Engineer: The target is AlbA, an archaeal DNA/RNA-binding protein: MLMEETSEPHGQEQTKKSETVVHIGNDPVMQSAVDVLSTIGNTKKVIIRSKGNSIPNAVAVANIITEKMLKGNSKVEKITLDTDAAAGIGRMTSTIEIILIKC

The starting binder is a nanobody: EVQLVESGGGLVKPGGSLRLSCAASGRTFGIELMAWFRQAPGKEREFVSAIWDSGSTYYADSVKGRFTISRDNAKNSLYLQMNSLRAEDTAVYYCAAFRVTSYDGDYVVSDYWGQGTLVTVSS

Predicted structure:
């Protein structure tokens, strides 16, 4: 069940926070950065997700936001690295999730 | 080096309109993306709108339908037409420009910022 992730506080009825997820593929990193920037709009948080050969692009996008576009007013809250396994064939794909917050 | 100078800020009543301009000078070749950001006193800087050299545009949800971004590539100028202004639009508006250079899978993003122009929306 999705709500059993290890990163959440335990033992409390949680208030769901508004979340926006942006998936980063192989588009030019500035296009992806503008997509994230426009998406983070009125929210305080955006979640960047990517996998495999697109992971460097996700890192670049996060850095463009925090070091250029919203420097001084944003930061990386959390980075999670993990592995997805394709069913039945032993193939594994590296994944990244980067949480950006406005501050 | 690129210098950005904003103009057109001022005091306007709610429901009014204002047009901001930004002139880019210096080494302006290769500026792919220009954008407006804003920052109200005591708040974080936020994205307003962006426009590519191709003319493709992006808007923050809070300004969609009220603001229109445009650029003149020949004059290296950026504009923001602001209509139906609200008190929450009060901020210093900053012009920004971005150049991307790629080398062998690496990249450099150069960012340039103006000093800002104040927009006050008040009765």
């Amino acid at each position: 069940m999705l709500m059993e992730e290890t990163s959440e506080p335990h033992g409390q009825e949680q208030t769901k926070k508004s979340e926006t997820v942006v998936h980063i593929g192989n588009d030019p990193v500035m296009q992806s950065a503008v997509d994230v920037l426009s998406t983070i709009g009125n929210t305080k948080k955006v979640i960047i997700r990517s996998k495999g050969n697109s992971i460097p692009n996700a890192v670049a996008v996060a850095n463009i936001i925090t070091e250029k576009m919203l420097k001084g007013n944003s930061k990386v809250e959390k980075i999670t690295l993990d592995t997805d396994a394709a069913a039945g064939i032993g193939r594994m794909t590296s994944t990244i999730e980067i949480i950006l917050i406005k501050c | 080096e690129v210098q950005l100078v904003e103009s057109g800020g001022g005091l306007v009543k709610p429901g009014g309109s204002l047009r901001l301009s930004c002139a880019a000078s210096g080494r302006t070749f290769g500026i792919e993306l220009m954008a407006w950001f804003r920052q109200a006193p005591g708040k974080e800087r936020e994205f307003v709108s962006a426009i590519w050299d191709s003319g493709s545009t992006y808007y923050a949800d809070s300004v969609k339908g009220r603001f229109t971004i445009s650029r003149d590539n020949a004059k290296n100028s950026l504009y923001l037409q602001m209509n139906s202004l609200r008190a929450e639009d009060t901020a210093v508006y900053y012009c920004a420009a971005f150049r991307v250079t790629s080398y062998d899978g690496d990249y450099v993003v150069s960012d340039y910022w103006g000093q800002g122009t104040l927009v006050t929306v008040s009765s």

How does it sit?

Analyst: Mostly against helices. With each chain numbered sequentially, its CDRs cover target Met30, Val34 and the stretch from Ala60 to Met69, while framework Phe37 and Phe47 meet target Leu37. All structures and outcomes here are computed predictions, unverified by measurement.

Engineer: What about Leu33→Ile + Val109→Tyr in the binder? Leu33 touches target Val34. Val109 touches target Met30, Ile64 and Lys68, with a backbone hydrogen bond to that lysine.

Analyst: This variant is a poorer predicted binder than the start. Ile33 adds target Met30, but Tyr109 loses it and the hydrogen bond, and binder Asp111 separates from target Lys68. The ring may be too bulky here.

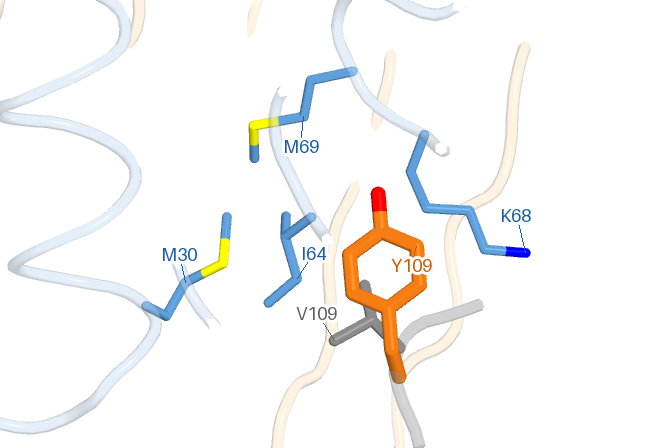
Val109→Tyr near target Met30, Ile64 and Lys68, with the old side chain gray, the new one orange and target residues blue. The close-ups each come from a single predicted structure, whose polar contacts are dashed; the description keeps to bonds found in a majority of the models.

Engineer: And Ala50→Met + Asp111→Leu? Ala50 has no steady contact, and Asp111 forms a salt bridge with target Lys68.

Analyst: It is a far poorer predicted binder. Met50 reaches target Val34 and Leu37, while Leu111 touches the lysine without pairing charges. Either larger side chain could crowd the interface.

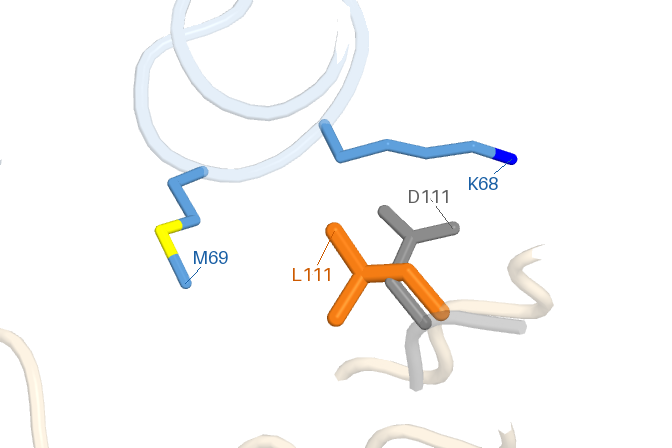
Asp111→Leu beside target Lys68 and Met69.

Engineer: Take Val100→Leu + Asp104→Gly, in CDR3. Val100 rests on target Met30, and Asp104 has no lasting partner.

Analyst: That is a better predicted binder and becomes the running best. Leu100 spans target Val29 and Met30, plausibly covering more hydrophobic surface. Gly104 makes no steady contact but might contribute through loop shape.

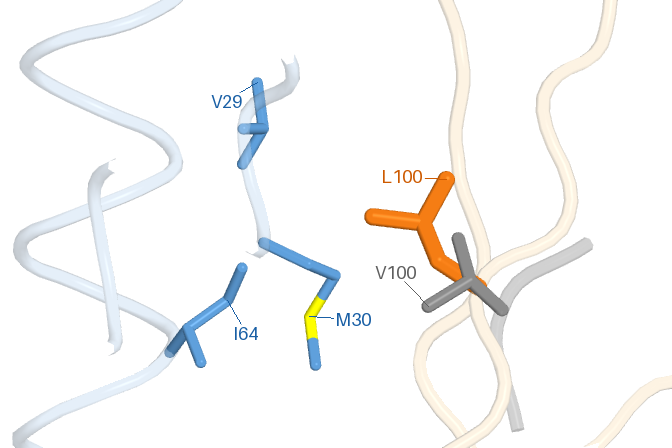
Val100→Leu near target Val29, Met30 and Ile64.

Engineer: What of Trp52→Leu + Phe98→Val? Trp52, in CDR2, now touches target Met30 and Gln31. Phe98, in CDR3, touches target Met30 and Met69.

Analyst: The result is a better predicted binder, so both swaps carry forward. Both positions keep their partners, and Leu52 adds target Val34. Binder Glu32 and Leu33 gain target Met30 and Met69 respectively, though two polar framework contacts disappear. Smaller side chains may let the loops settle closer, but neither swap can be credited alone.

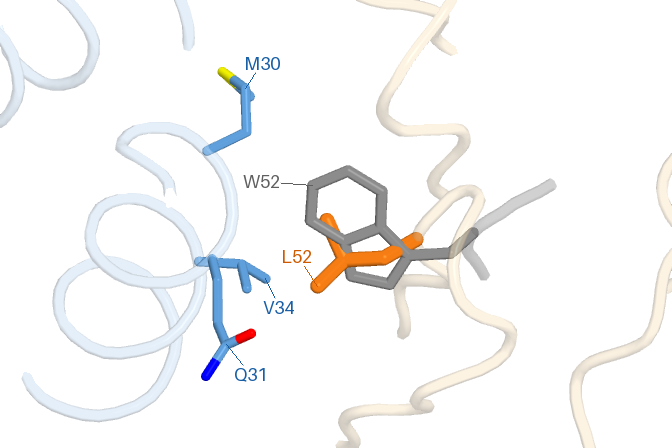
Trp52→Leu beside target Met30, Gln31 and Val34.

Engineer: And Tyr58→Arg + Val98→Phe? Tyr58, in CDR2, lies against target Val34, and Val98 against target Met30 and Met69.

Analyst: This is a better predicted binder and the new running best. Arg58 keeps target Val34 and forms a salt bridge with target Asp35, while the restored Phe98 adds target Lys68. Fuller packing, charge pairing or both could be responsible.

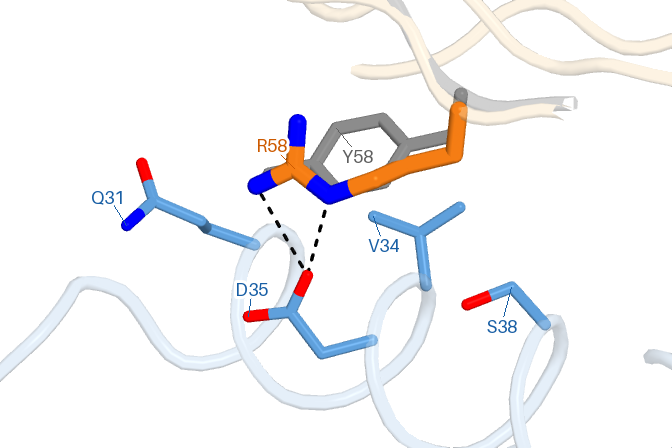
Tyr58→Arg near target Val34, Asp35 and Ser38.

Engineer: How about Tyr59→Ala + Leu100→Ile? Tyr59 grazes target Ser38, and Leu100 covers target Val29 and Met30.

Analyst: Predicted binding is about the same, so the running best stays. Ala59 loses a marginal contact and Ile100 keeps both partners, suggesting that either branched hydrophobic shape fits.

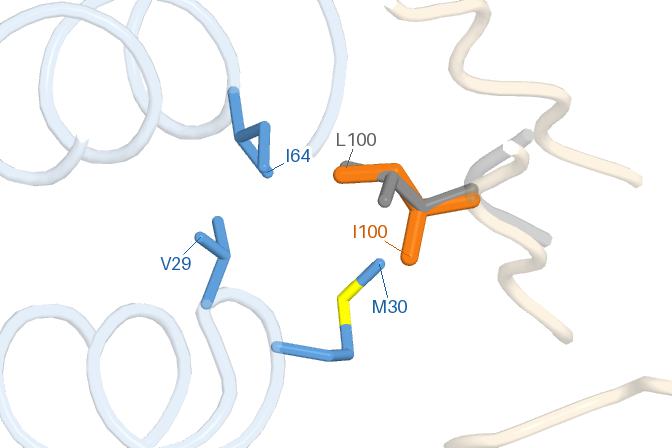
Leu100→Ile beside target Val29, Met30 and Ile64.

Engineer: Consider Leu33→Ala + Arg58→Ser. Leu33, in CDR1, now meets target Met30 and Val34, and Arg58 meets target Val34 and Asp35.

Analyst: It is a comparable predicted binder and is not kept. Ala33 retains only target Met30, Ser58 just brushes target Val34 and Ser38, and binder Leu100 leaves target Met30. The contacts don't explain why these losses cost so little, but the salt bridge appears dispensable.

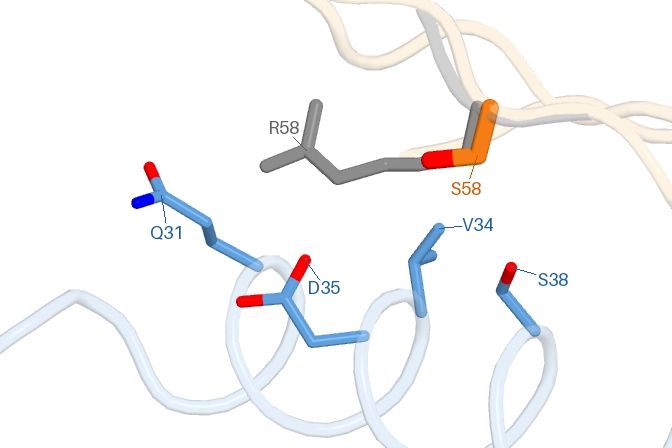
Arg58→Ser near target Val34, Asp35 and Ser38.

Engineer: And Glu32→Asn + Val109→Ile? Glu32 touches target Met30. Val109 touches target Ile64 and Lys68 and has its backbone hydrogen bond.

Analyst: Predicted binding hardly moves, and neither swap is adopted. Both positions pack as before, although the hydrogen bond goes. Isoleucine probably resembles valine enough to serve.

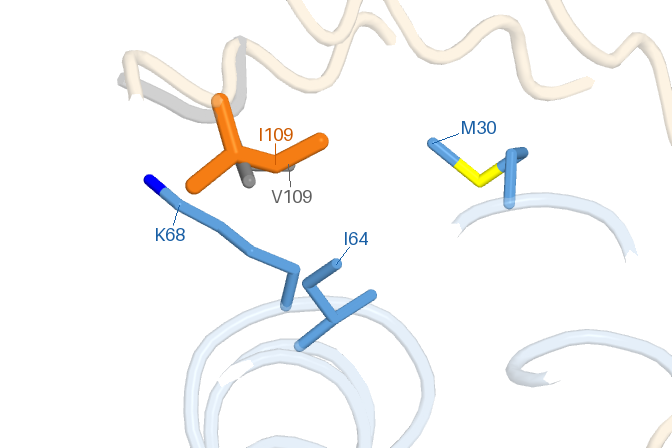
Val109→Ile beside target Met30, Ile64 and Lys68.

Engineer: What about Tyr59→His + Phe98→Leu? Tyr59 skims target Ser38, while Phe98 contacts target Met30, Lys68 and Met69.

Analyst: This is a similar predicted binder, leaving the running best in place. His59 still skims the serine. Leu98 loses the lysine but keeps both methionines, which may be this position's main job.

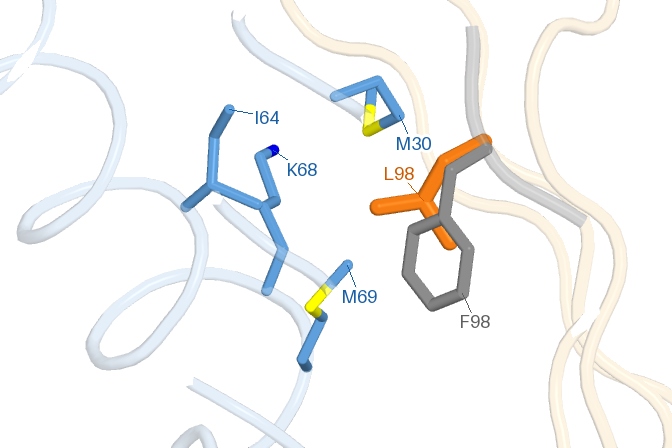
Phe98→Leu among target Met30, Lys68 and Met69.

Engineer: Take Arg58→Tyr + Val109→Ile. Arg58 engages target Val34 and Asp35, and Val109 engages target Ile64 and Lys68.

Analyst: The prediction is level, so nothing carries forward. Tyr58 touches both partners and hydrogen-bonds to the aspartate, apparently an adequate substitute. Ile109 preserves its packing and the backbone bond.

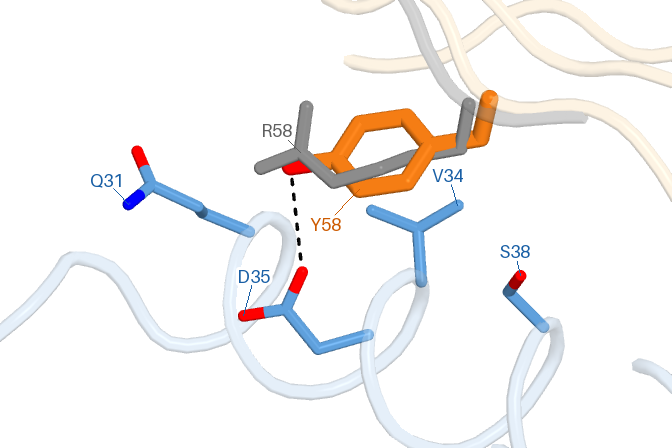
Arg58→Tyr near target Val34 and Asp35.

Engineer: And Arg58→Phe + Asp111→Ser? The old residues form salt bridges with target Asp35 and Lys68, respectively.

Analyst: It is about as good a predicted binder, and the running best stands. Both bridges vanish, yet Phe58 still touches target Val34 and Ser111 target Lys68. Fit may matter more than charge at these positions.

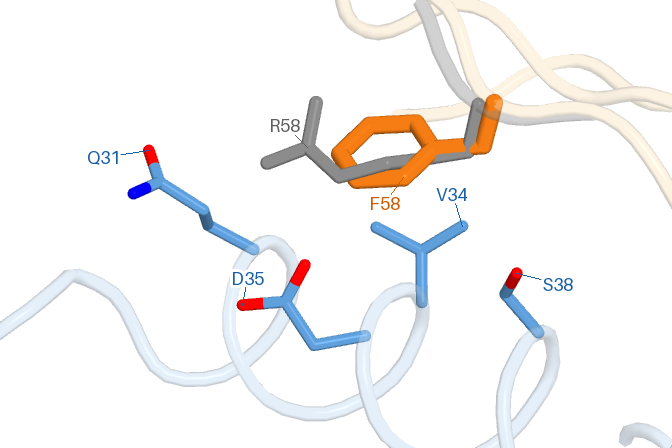
Arg58→Phe near target Val34, Asp35 and Ser38.

Engineer: What of Leu52→Val + Asp111→Arg? Leu52 now rests on target Gln31 and Val34, and Asp111 pairs with target Lys68.

Analyst: That gives a poorer predicted binder. The shorter Val52 loses target Val34. Arg111 hydrogen-bonds to the lysine's backbone but brings bulk and a like charge beside it. Either swap could be at fault.

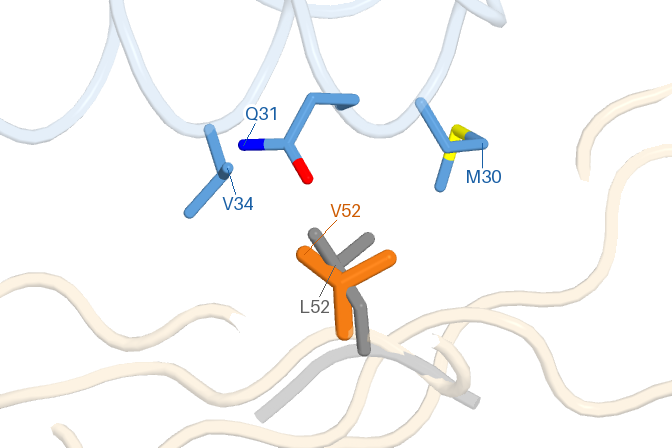
Leu52→Val beside target Met30, Gln31 and Val34.

Engineer: Consider Val109→Gln + Asp111→Glu. Both old residues hold target Lys68, and Val109 also touches target Ile64.

Analyst: The variant is a poorer predicted binder. Packing persists, but the backbone hydrogen bond and salt bridge both go. Other variants tolerate losing either one, so the cost may come from losing both, or from longer polar side chains fitting badly.

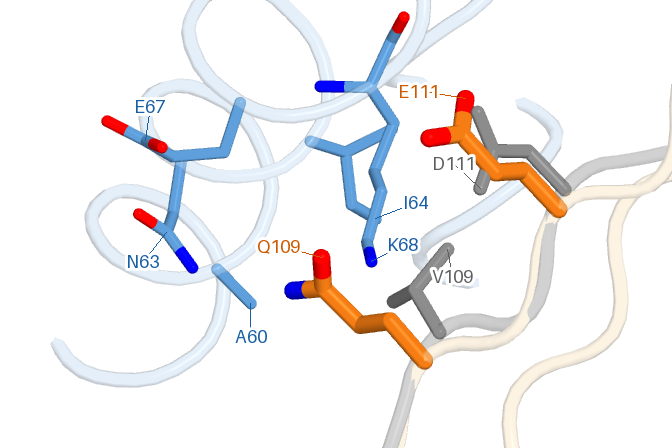
Val109→Gln + Asp111→Glu near target Ile64, Glu67 and Lys68.

Engineer: How about Arg58→Tyr + Ser102→Thr? Arg58 meets target Val34 and Asp35, while Ser102 has no stable contact.

Analyst: Predicted binding is essentially unchanged, and neither is kept. Tyr58 lies along target Val34, Asp35 and Ser38, hydrogen-bonding to the aspartate. Thr102 finds no steady partner, so it probably matters little.

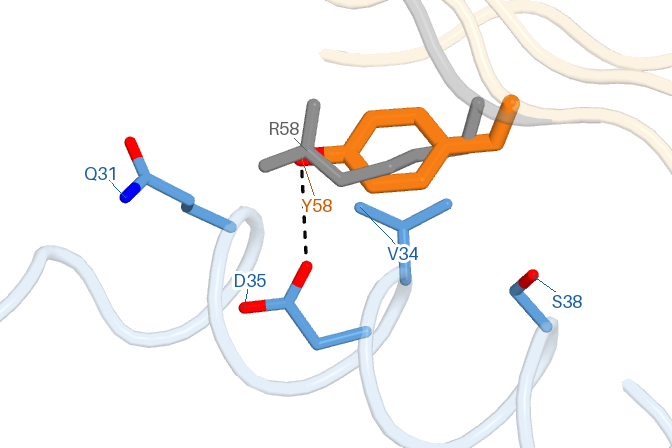
Arg58→Tyr beside target Val34, Asp35 and Ser38.

Engineer: And Leu33→Tyr + Phe98→Asp? Leu33 covers target Met30 and Val34, and Phe98 covers target Met30, Lys68 and Met69.

Analyst: This makes a far poorer predicted binder. Tyr33 adds target Met69, while Asp98 retains only target Met30. Burying a charge beside methionines is a likely penalty, though the tyrosine may also crowd the patch.

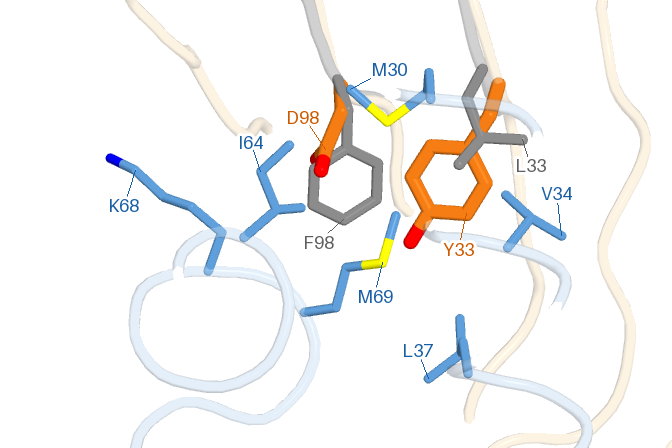
Leu33→Tyr + Phe98→Asp among target Met30, Val34, Lys68 and Met69.

Engineer: Take Tyr59→Ala + Asp111→Trp. Tyr59 lightly touches target Ser38, and Asp111 pairs with target Lys68.

Analyst: It is a much poorer predicted binder. Trp111 touches the lysine without a salt bridge, binder Val109 loses its backbone bond, and binder Leu52 leaves target Val34. Since Ala59 is tolerated in another pairing, tryptophan's bulk is the likelier cause.

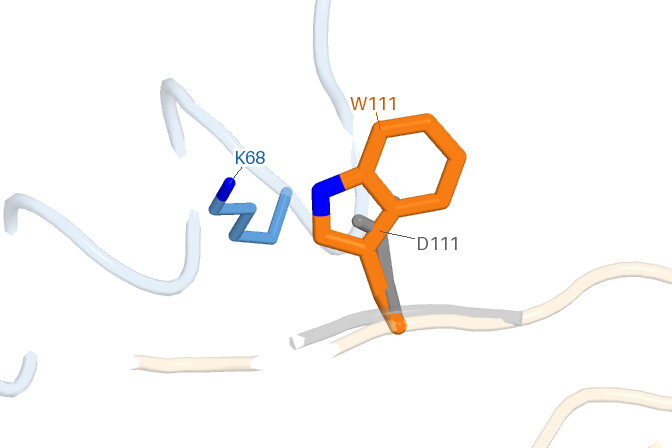
Asp111→Trp beside target Lys68.

Engineer: What about Leu52→Tyr + Leu100→Asp? Leu52 contacts target Gln31 and Val34, and Leu100 contacts target Val29 and Met30.

Analyst: The pair yields a poorer predicted binder. Tyr52 keeps both partners, but Asp100 loses both, and binder Tyr107 loses a hydrogen bond to target Asn63. The framework gains contacts, but a carboxylate probably suits the hydrophobic patch badly.

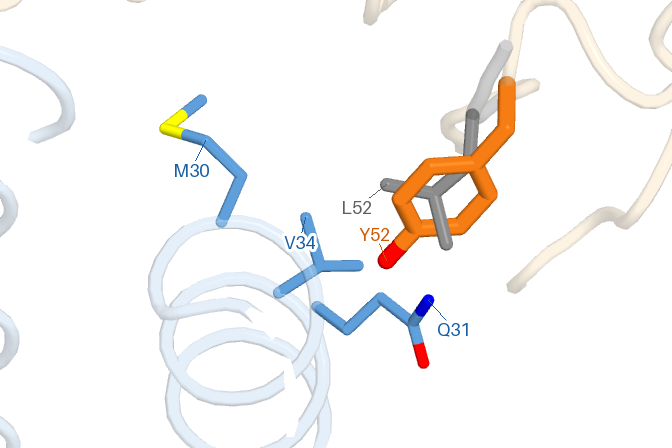
Leu52→Tyr near target Met30, Gln31 and Val34.

Engineer: Which design ranks highest overall?

Analyst: The one carrying Trp52→Leu + Tyr58→Arg + Val100→Leu + Asp104→Gly. It is a far better predicted binder than the start, with a confidently modelled interface: EVQLVESGGGLVKPGGSLRLSCAASGRTFGIELMAWFRQAPGKEREFVSAILDSGSTRYADSVKGRFTISRDNAKNSLYLQMNSLRAEDTAVYYCAAFRLTSYGGDYVVSDYWGQGTLVTVSS

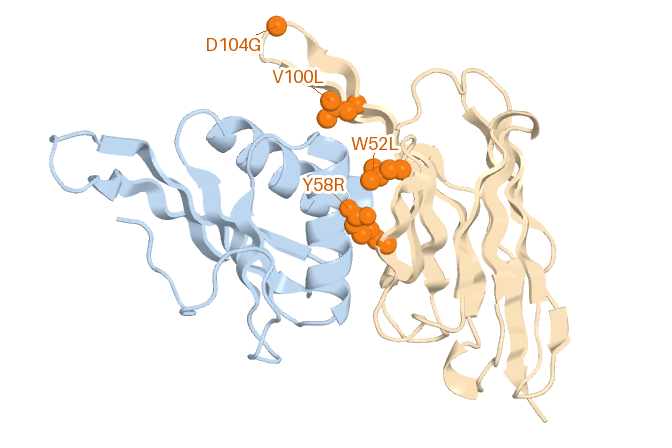
The whole final complex, target pale blue and binder pale orange, with side chains that differ from the start as orange spheres.

Engineer: What does this target want from a binder?

Analyst: The predictions favor hydrophobic cover over target Val29, Met30, Val34 and Met69. On the binder, that means Phe or Leu at 98, Leu or Ile at 100 and Leu at 52, with framework Phe37 and Phe47 against target Leu37. Around target Ile64 and Lys68, they favor Val or Ile at binder 109 and a small polar residue, Asp or Ser, at 111. Binder 58 is permissive, accepting Arg, Tyr, Phe or Ser.

They disfavor Asp at binder 98 or 100, Tyr or Gln at 109, larger residues at 111, and possibly Met at 50, Val at 52 or Tyr at 33. Because every variant pairs two swaps, each single-position preference remains an inference.